The target is a DUF1599 domain-containing protein.

Target sequence: MNEKVLRHKEICDGLNELYARKNHDYGDSFHTTFVEEGLAMARIRLGDKFSRFKTLSRLSCNDRDQQQVTDESIRDTLLDLANYAIMTVLEMDAPDESHATMYAYDKPFYTVGEDK

Starting minibinder sequence: MSLFERLKLGLEGLLDPEKGGRHDRIGNLTDPADEMSDYVYAMKRGAPPNEENKELLRQMLEVTESYGYPESAELVREVLERFEAQ

Predicted starting complex, target first:
Amino acid sequence: MNEKVLRHKEICDGLNELYARKNHDYGDSFHTTFVEEGLAMARIRLGDKFSRFKTLSRLSCNDRDQQQVTDESIRDTLLDLANYAIMTVLEMDAPDESHATMYAYDKPFYTVGEDK
Amino acid sequence: MSLFERLKLGLEGLLDPEKGGRHDRIGNLTDPADEMSDYVYAMKRGAPPNEENKELLRQMLEVTESYGYPESAELVREVLERFEAQ
Repeated sequence: MNEKVLRHKEICDGLNELYARKNHDYGDSFHTTFVEEGLAMARIRLGDKFSRFKTLSRLSCNDRDQQQVTDESIRDTLLDLANYAIMTVLEMDAPDESHATMYAYDKPFYTVGEDK
Repeated sequence: MSLFERLKLGLEGLLDPEKGGRHDRIGNLTDPADEMSDYVYAMKRGAPPNEENKELLRQMLEVTESYGYPESAELVREVLERFEAQ
């Protein structure tokens, strides 16, 4: 297995550890809100993380120490974004009382008009 | 601790980095941006539309707009407008 595949797996394992810690500390509030609000809630979480990435990636840092802090913030933002995407897939795949039928057969990923 | 009290700690963490910054407000890993929409939805579901809660929503709107959380800001604005229409 090449080094990039191993490193990719290490990052994925770290995402799972982070997710487990957040669930332990705060319960599964993502699930609770997703059941009631659906993909609109996921869009908010993903959209805000992507906006933060855009902001951080535009910063111009002349100081090496400041650039290191910015790079770490970008990494954290991207890892959070990845976890929210995975958590959204978990909710979409789970058996669920209301939202499972929202992405059932005949509905597009993105409904025509509003996605709220 | 109630969800409402956690919301106030989240806002304090966003505003005062000496309280452990945005990732560790009370010794736990958290990012207030990660929980902001949950707090707004919790207010939408169960908070009375009194002046204290309207003021909290106004502060949340200022924070989300200032820090560049556009999706959360839109949600906060929607809930605040609903509370003000009461």

All structures and changes in binding described here are computed predictions, not laboratory measurements.

Round 1 makes the binder replacements L14E/R22E, and predicted affinity is about the same as for the starting design. In helix 1, L14 has no steady partner, whereas E14 forms a salt bridge and a backbone hydrogen bond with target R52 in a shifted pose. Loop position 22 makes no lasting contact either way. A new charge pair need not improve a design, and neither replacement is kept.

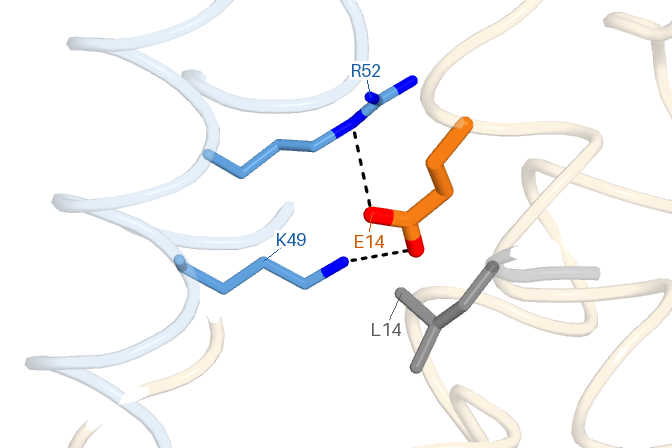
L14E near target K49 and R52, with the old side chain in gray, the new one in orange and target residues in blue. In every panel, a dashed line is a polar contact in that particular model; the description keeps to bonds found in a majority of the models.

Round 2 tries R45D/S72L, which underperforms the starting design in silico and is dropped. Binder R45 in helix 2 forms a salt bridge with target E36, and S72 in helix 4 hydrogen-bonds to target D48. The variant cannot be placed reliably. Aspartate may repel E36, and leucine lacks serine's hydroxyl, so either replacement could be responsible.

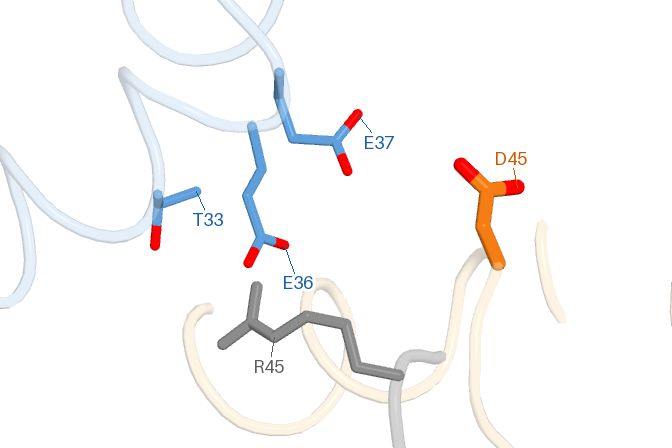
R45D with target T33, E36 and E37.

In round 3, L29A leaves predicted affinity essentially unchanged. The leucine sits in a binder loop without a steady target contact, and alanine only grazes target Y26. The larger side chain seems to contribute little, and the starting design stays.

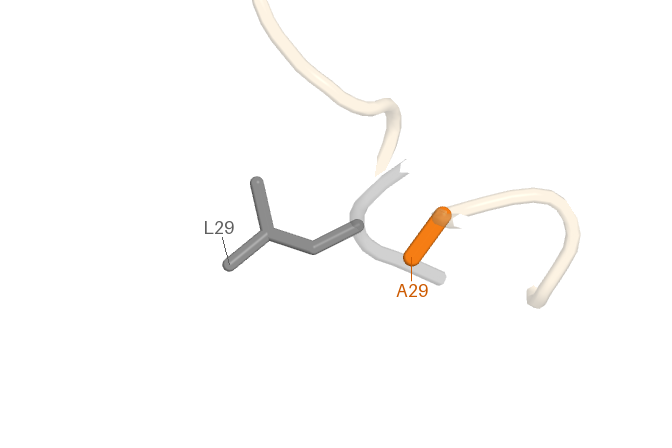
The binder's L29A replacement in close-up.

With G21E/H23F in round 4, the binder is about as likely to bind, by the model. The pose shifts, but neither loop position engages the target before or after. The added charge and the phenyl ring find no partner and are not carried forward.

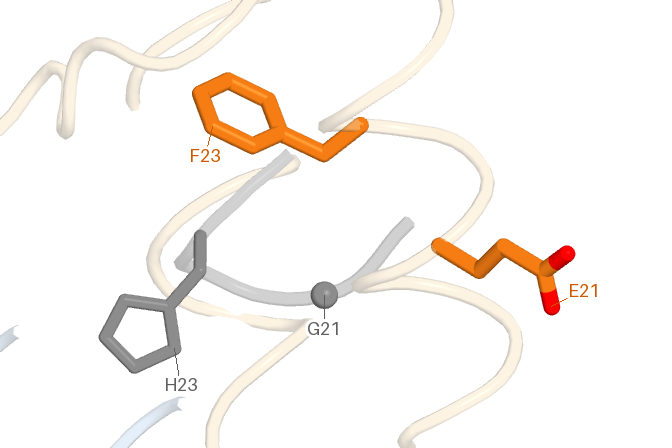
The binder's G21E and H23F replacements in close-up.

Round 5 puts D34K/R45Y into helix 2 and performs on a par with the starting design in silico. Binder D34 pairs with target K49 and hydrogen-bonds to target R45 and Y84, but lies near the like charge of target D80. K34 instead rests against target Y26 and R45. Binder Y45 trades the salt bridge to target E36 for a hydrogen bond to E37. As the pose moves, binder D31 picks up target Y84 and binder L75 leaves target I44. Gains and losses may cancel, and the pair is not kept.

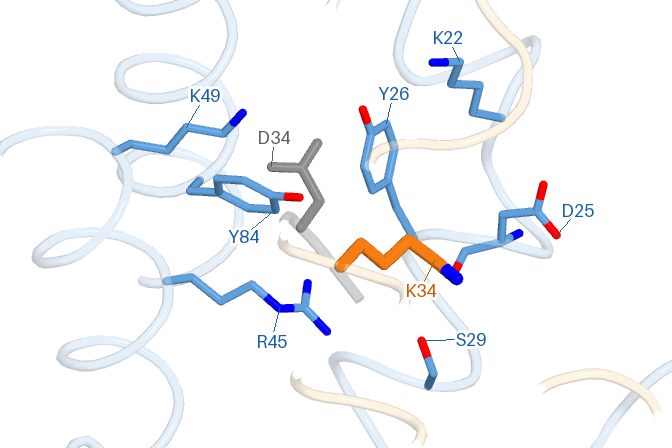
D34K among target residues including Y26, R45, K49 and Y84.

Predicted affinity holds level for L29I in round 6. Like leucine, isoleucine finds no steady partner from this loop. The pose shifts and binder R45 no longer lies against target E36, at no evident cost. Leucine stays.

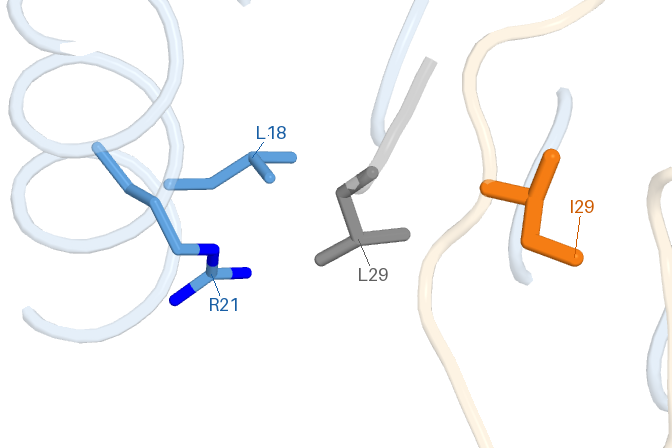
L29I with target L18 and R21.

Round 7 tests Y41N, and the model finds binding about equally likely. The helix 2 tyrosine spreads across target T33, E37, M41 and I44, while the smaller asparagine reaches only E37. Binder D38 settles against target T33 in the shifted pose, which may compensate, though the contacts do not fully explain the tolerance. Tyrosine is retained.

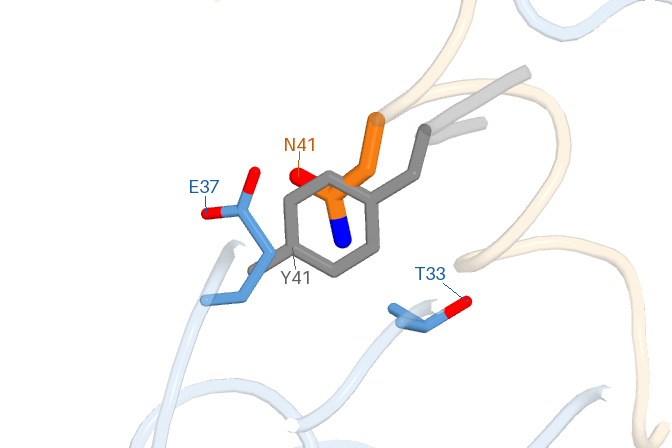
Y41N beside target T33 and E37.

R6M/L29Y, in round 8, makes no appreciable difference in silico. Position 6 in helix 1 stays out of contact, and the loop tyrosine merely brushes target K22 and Y26 as the pose shifts. The starting design remains the best design so far.

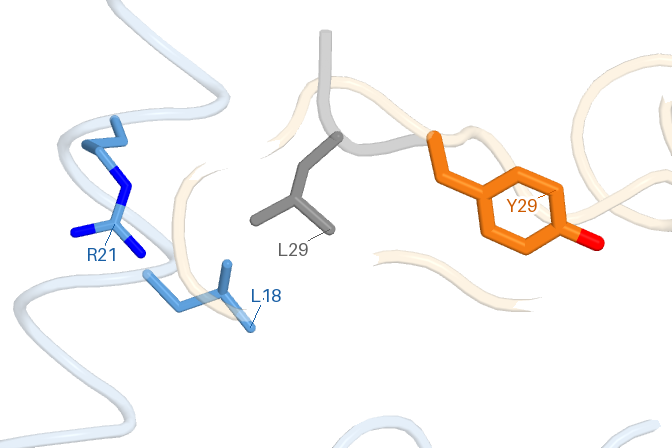
L29Y with target L18 and R21.

Round 9 introduces P32F, and predicted affinity is far higher. Neither residue at this helix 2 position makes steady contact with the target, so the effect appears indirect. The pose shifts, binder D31 moves its salt bridge from target K49 to K22, and binder R45 gains one with target E37. Proline restricts the backbone and lacks an amide hydrogen, so replacing it may let the helix seat differently, though the phenyl ring could also matter. The P32F variant becomes the best design so far.

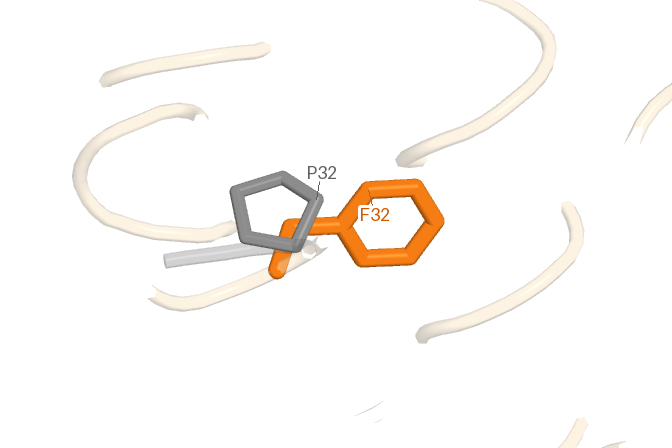
The binder's P32F replacement in close-up.

Round 10 adds D31N/S37Q in helix 2 and greatly underperforms the P32F design in silico. Neutral N31 loses the salt bridge to target K22. Binder S37 lies against target I44, and the longer glutamine also hydrogen-bonds to target R45 and D48. The shifted pose adds contacts elsewhere, including salt bridges to target E36 and E37. However, binder D34 loses its backbone hydrogen bond to target R45, D38 its hydrogen bond to target T33, and Y41 its contact with target I44. Either lost charge or added bulk could unseat the helix, and both replacements are dropped.

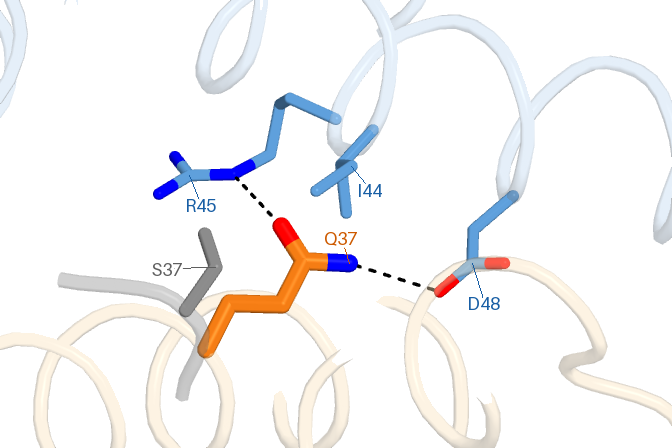
S37Q with target I44, R45 and D48.

In round 11, M43V/E52D makes the binder much less likely to bind, by the model, and is discarded. Neither M43 in helix 2 nor E52 in helix 3 has a steady target contact, and the variant's placement is uncertain, so contacts offer no explanation. Valine and aspartate both favor helices less than the residues they replace, which might weaken the binder's fold.

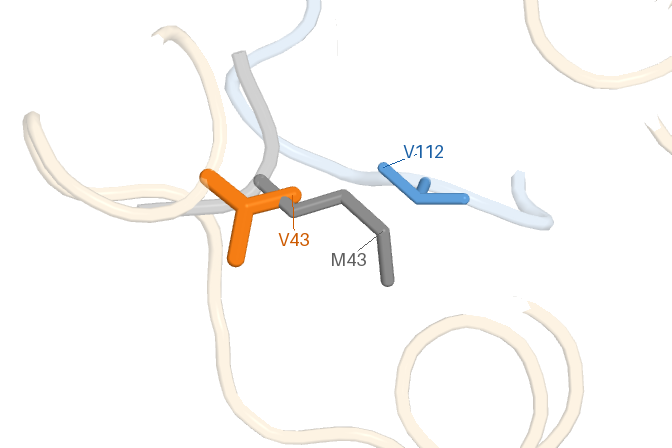
M43V with target V112.

Predicted affinity is far lower with A33E in round 12. The helix 2 alanine has no lasting target contact, and the model settles on no dependable arrangement for the variant. A larger, acidic side chain might crowd the interface or repel nearby target D48. Alanine stays.

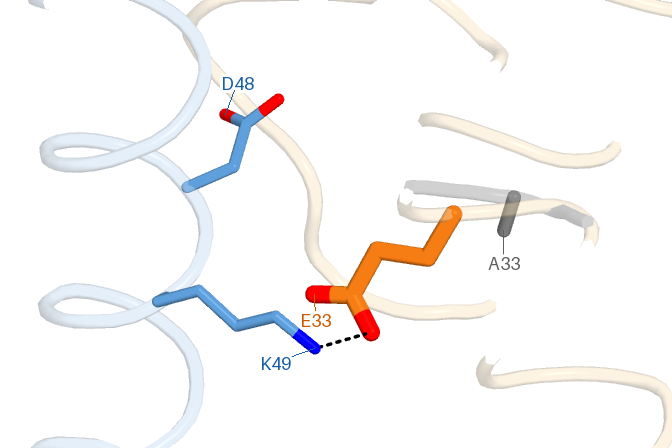
A33E near target D48 and K49.

Round 13 combines E35F/Y69F, which underperforms the best design so far by a wide margin in silico. Binder E35 in helix 2 lightly contacts target Y26 and R45, and F35 does not. In the loop, F69 still lies against target D48 but lacks the hydroxyl for tyrosine's hydrogen bond to target K49. In the shifted pose, binder D34 also loses its salt bridge to K49, while escaping target D80. Losing these partners for K49 plausibly hurts, but the replacements are not tested separately. Neither is kept.

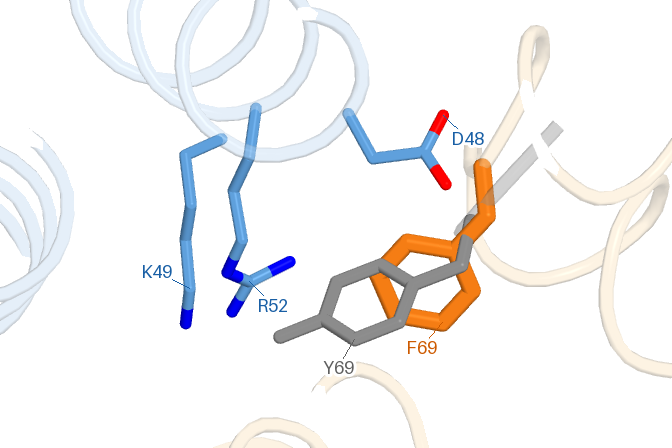
Y69F with target D48, K49 and R52.

For D34Y in round 14, the model finds binding far less likely. Tyrosine removes the carboxylate that pairs with target K49 beside Y84, and no reliable complex emerges. Lost charge is probably not the whole reason, since lysine is tolerated here in round 5, albeit alongside R45Y and before P32F. A rigid ring may fit poorly where a flexible chain can adapt. D34 remains.

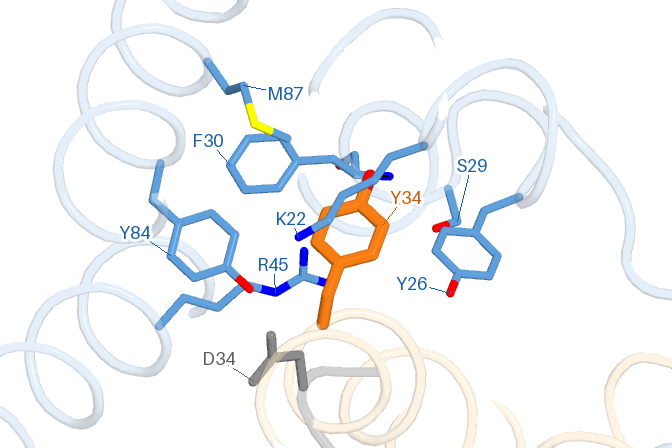
D34Y among target residues including K22, Y26, R45 and Y84.

Round 15 tries D38R/A47I, giving much lower predicted affinity, and the pair is rejected. Binder D38 in helix 2 hydrogen-bonds to target S29 and T33 and pairs with target R45, while loop residue A47 has no steady partner. The variant's position is unresolved. Arginine would bring a bulky positive group toward target R45, a plausible cause, although A47I may contribute.

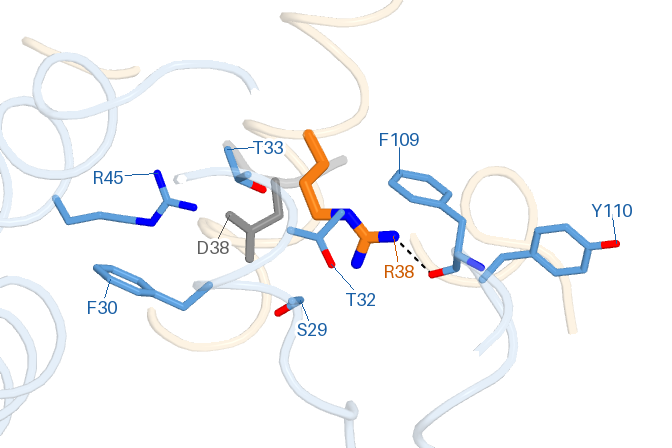
D38R among target residues including S29, T33 and R45.

S72H, in round 16, strongly underperforms in silico and is not kept. The helix 4 serine holds target D48 through backbone and side-chain hydrogen bonds, and the histidine variant cannot be positioned with confidence. Together with round 2, which includes leucine here, this suggests that the site suits a small hydrogen-bonding residue.

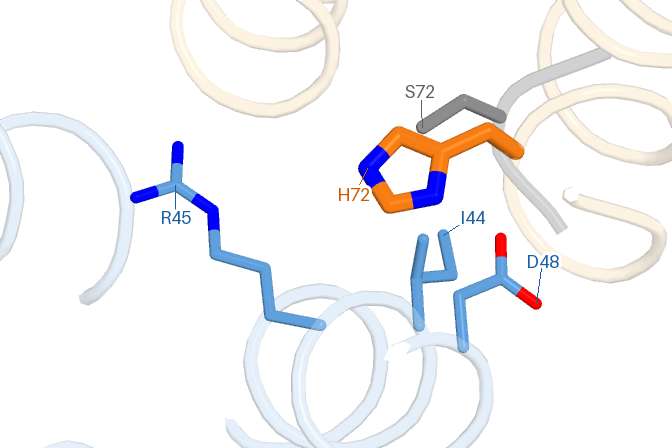
S72H with target I44, R45 and D48.

Round 17 makes L29R/E71Y, and predicted affinity is higher than for the P32F design. Loop residue R29, like leucine, has no steady target contact. In helix 4, Y71 keeps the glutamate's contacts with target I44, G47 and D48, including the backbone hydrogen bond to D48. The pose shifts, binder D38 nestles against target T33, and binder G68 gains a backbone hydrogen bond to target S51. A neutral ring may suit the surface beside D48 better than an acid does, but neither replacement is isolated. Both are kept.

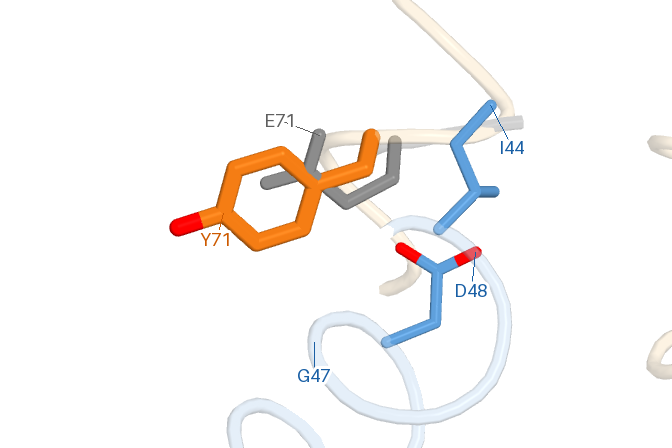
E71Y with target I44, G47 and D48.

The best design overall carries L29R/P32F/E71Y. By the model, it is far more likely to bind than the starting design, and its interface is predicted with confidence.

Final sequence: MSLFERLKLGLEGLLDPEKGGRHDRIGNRTDFADEMSDYVYAMKRGAPPNEENKELLRQMLEVTESYGYPYSAELVREVLERFEAQ

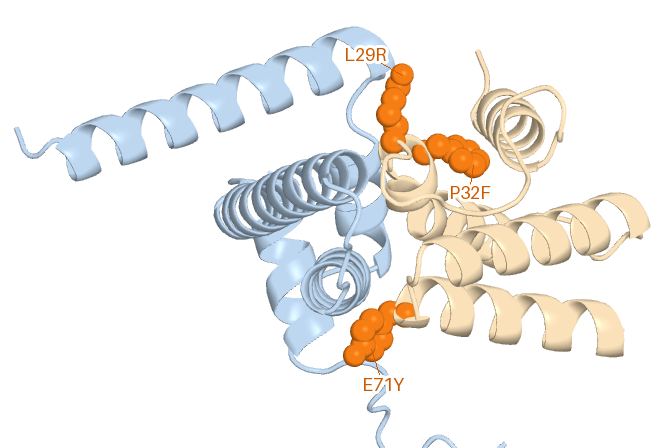
The final complex, with the target in pale blue, the binder in pale orange and the L29R, P32F and E71Y side chains as orange spheres.

Against this target, the predictions favor a binder whose helix 2 matches the charges it faces. Acidic D31, D34 and D38 meet target K22, K49 and R45, respectively, with further hydrogen bonds to target Y84, S29 and T33. Binder Y41 covers the patch around target M41 and I44, and binder R45 meets the acidic E36 and E37, although both positions tolerate some change in the starting design. The largest predicted gain comes from phenylalanine in place of proline at position 32, which makes no steady contact itself.

Around target D48, the predictions favor binder Y69 with its hydroxyl toward target K49, followed by P70, Y71 and a small polar S72, with hydrophobic L75 against target I44. Binder I26 adds nonpolar contact with target L56 and L59, while loop position 29 accepts varied side chains.

The predictions disfavor glutamate at binder position 33 and bulky rings at 34 and 72. Less certainly, because the evidence comes from paired replacements, they argue against removing the acids at 31 and 38, enlarging S37, losing the Y69 hydroxyl, or placing poorer helix formers away from the interface.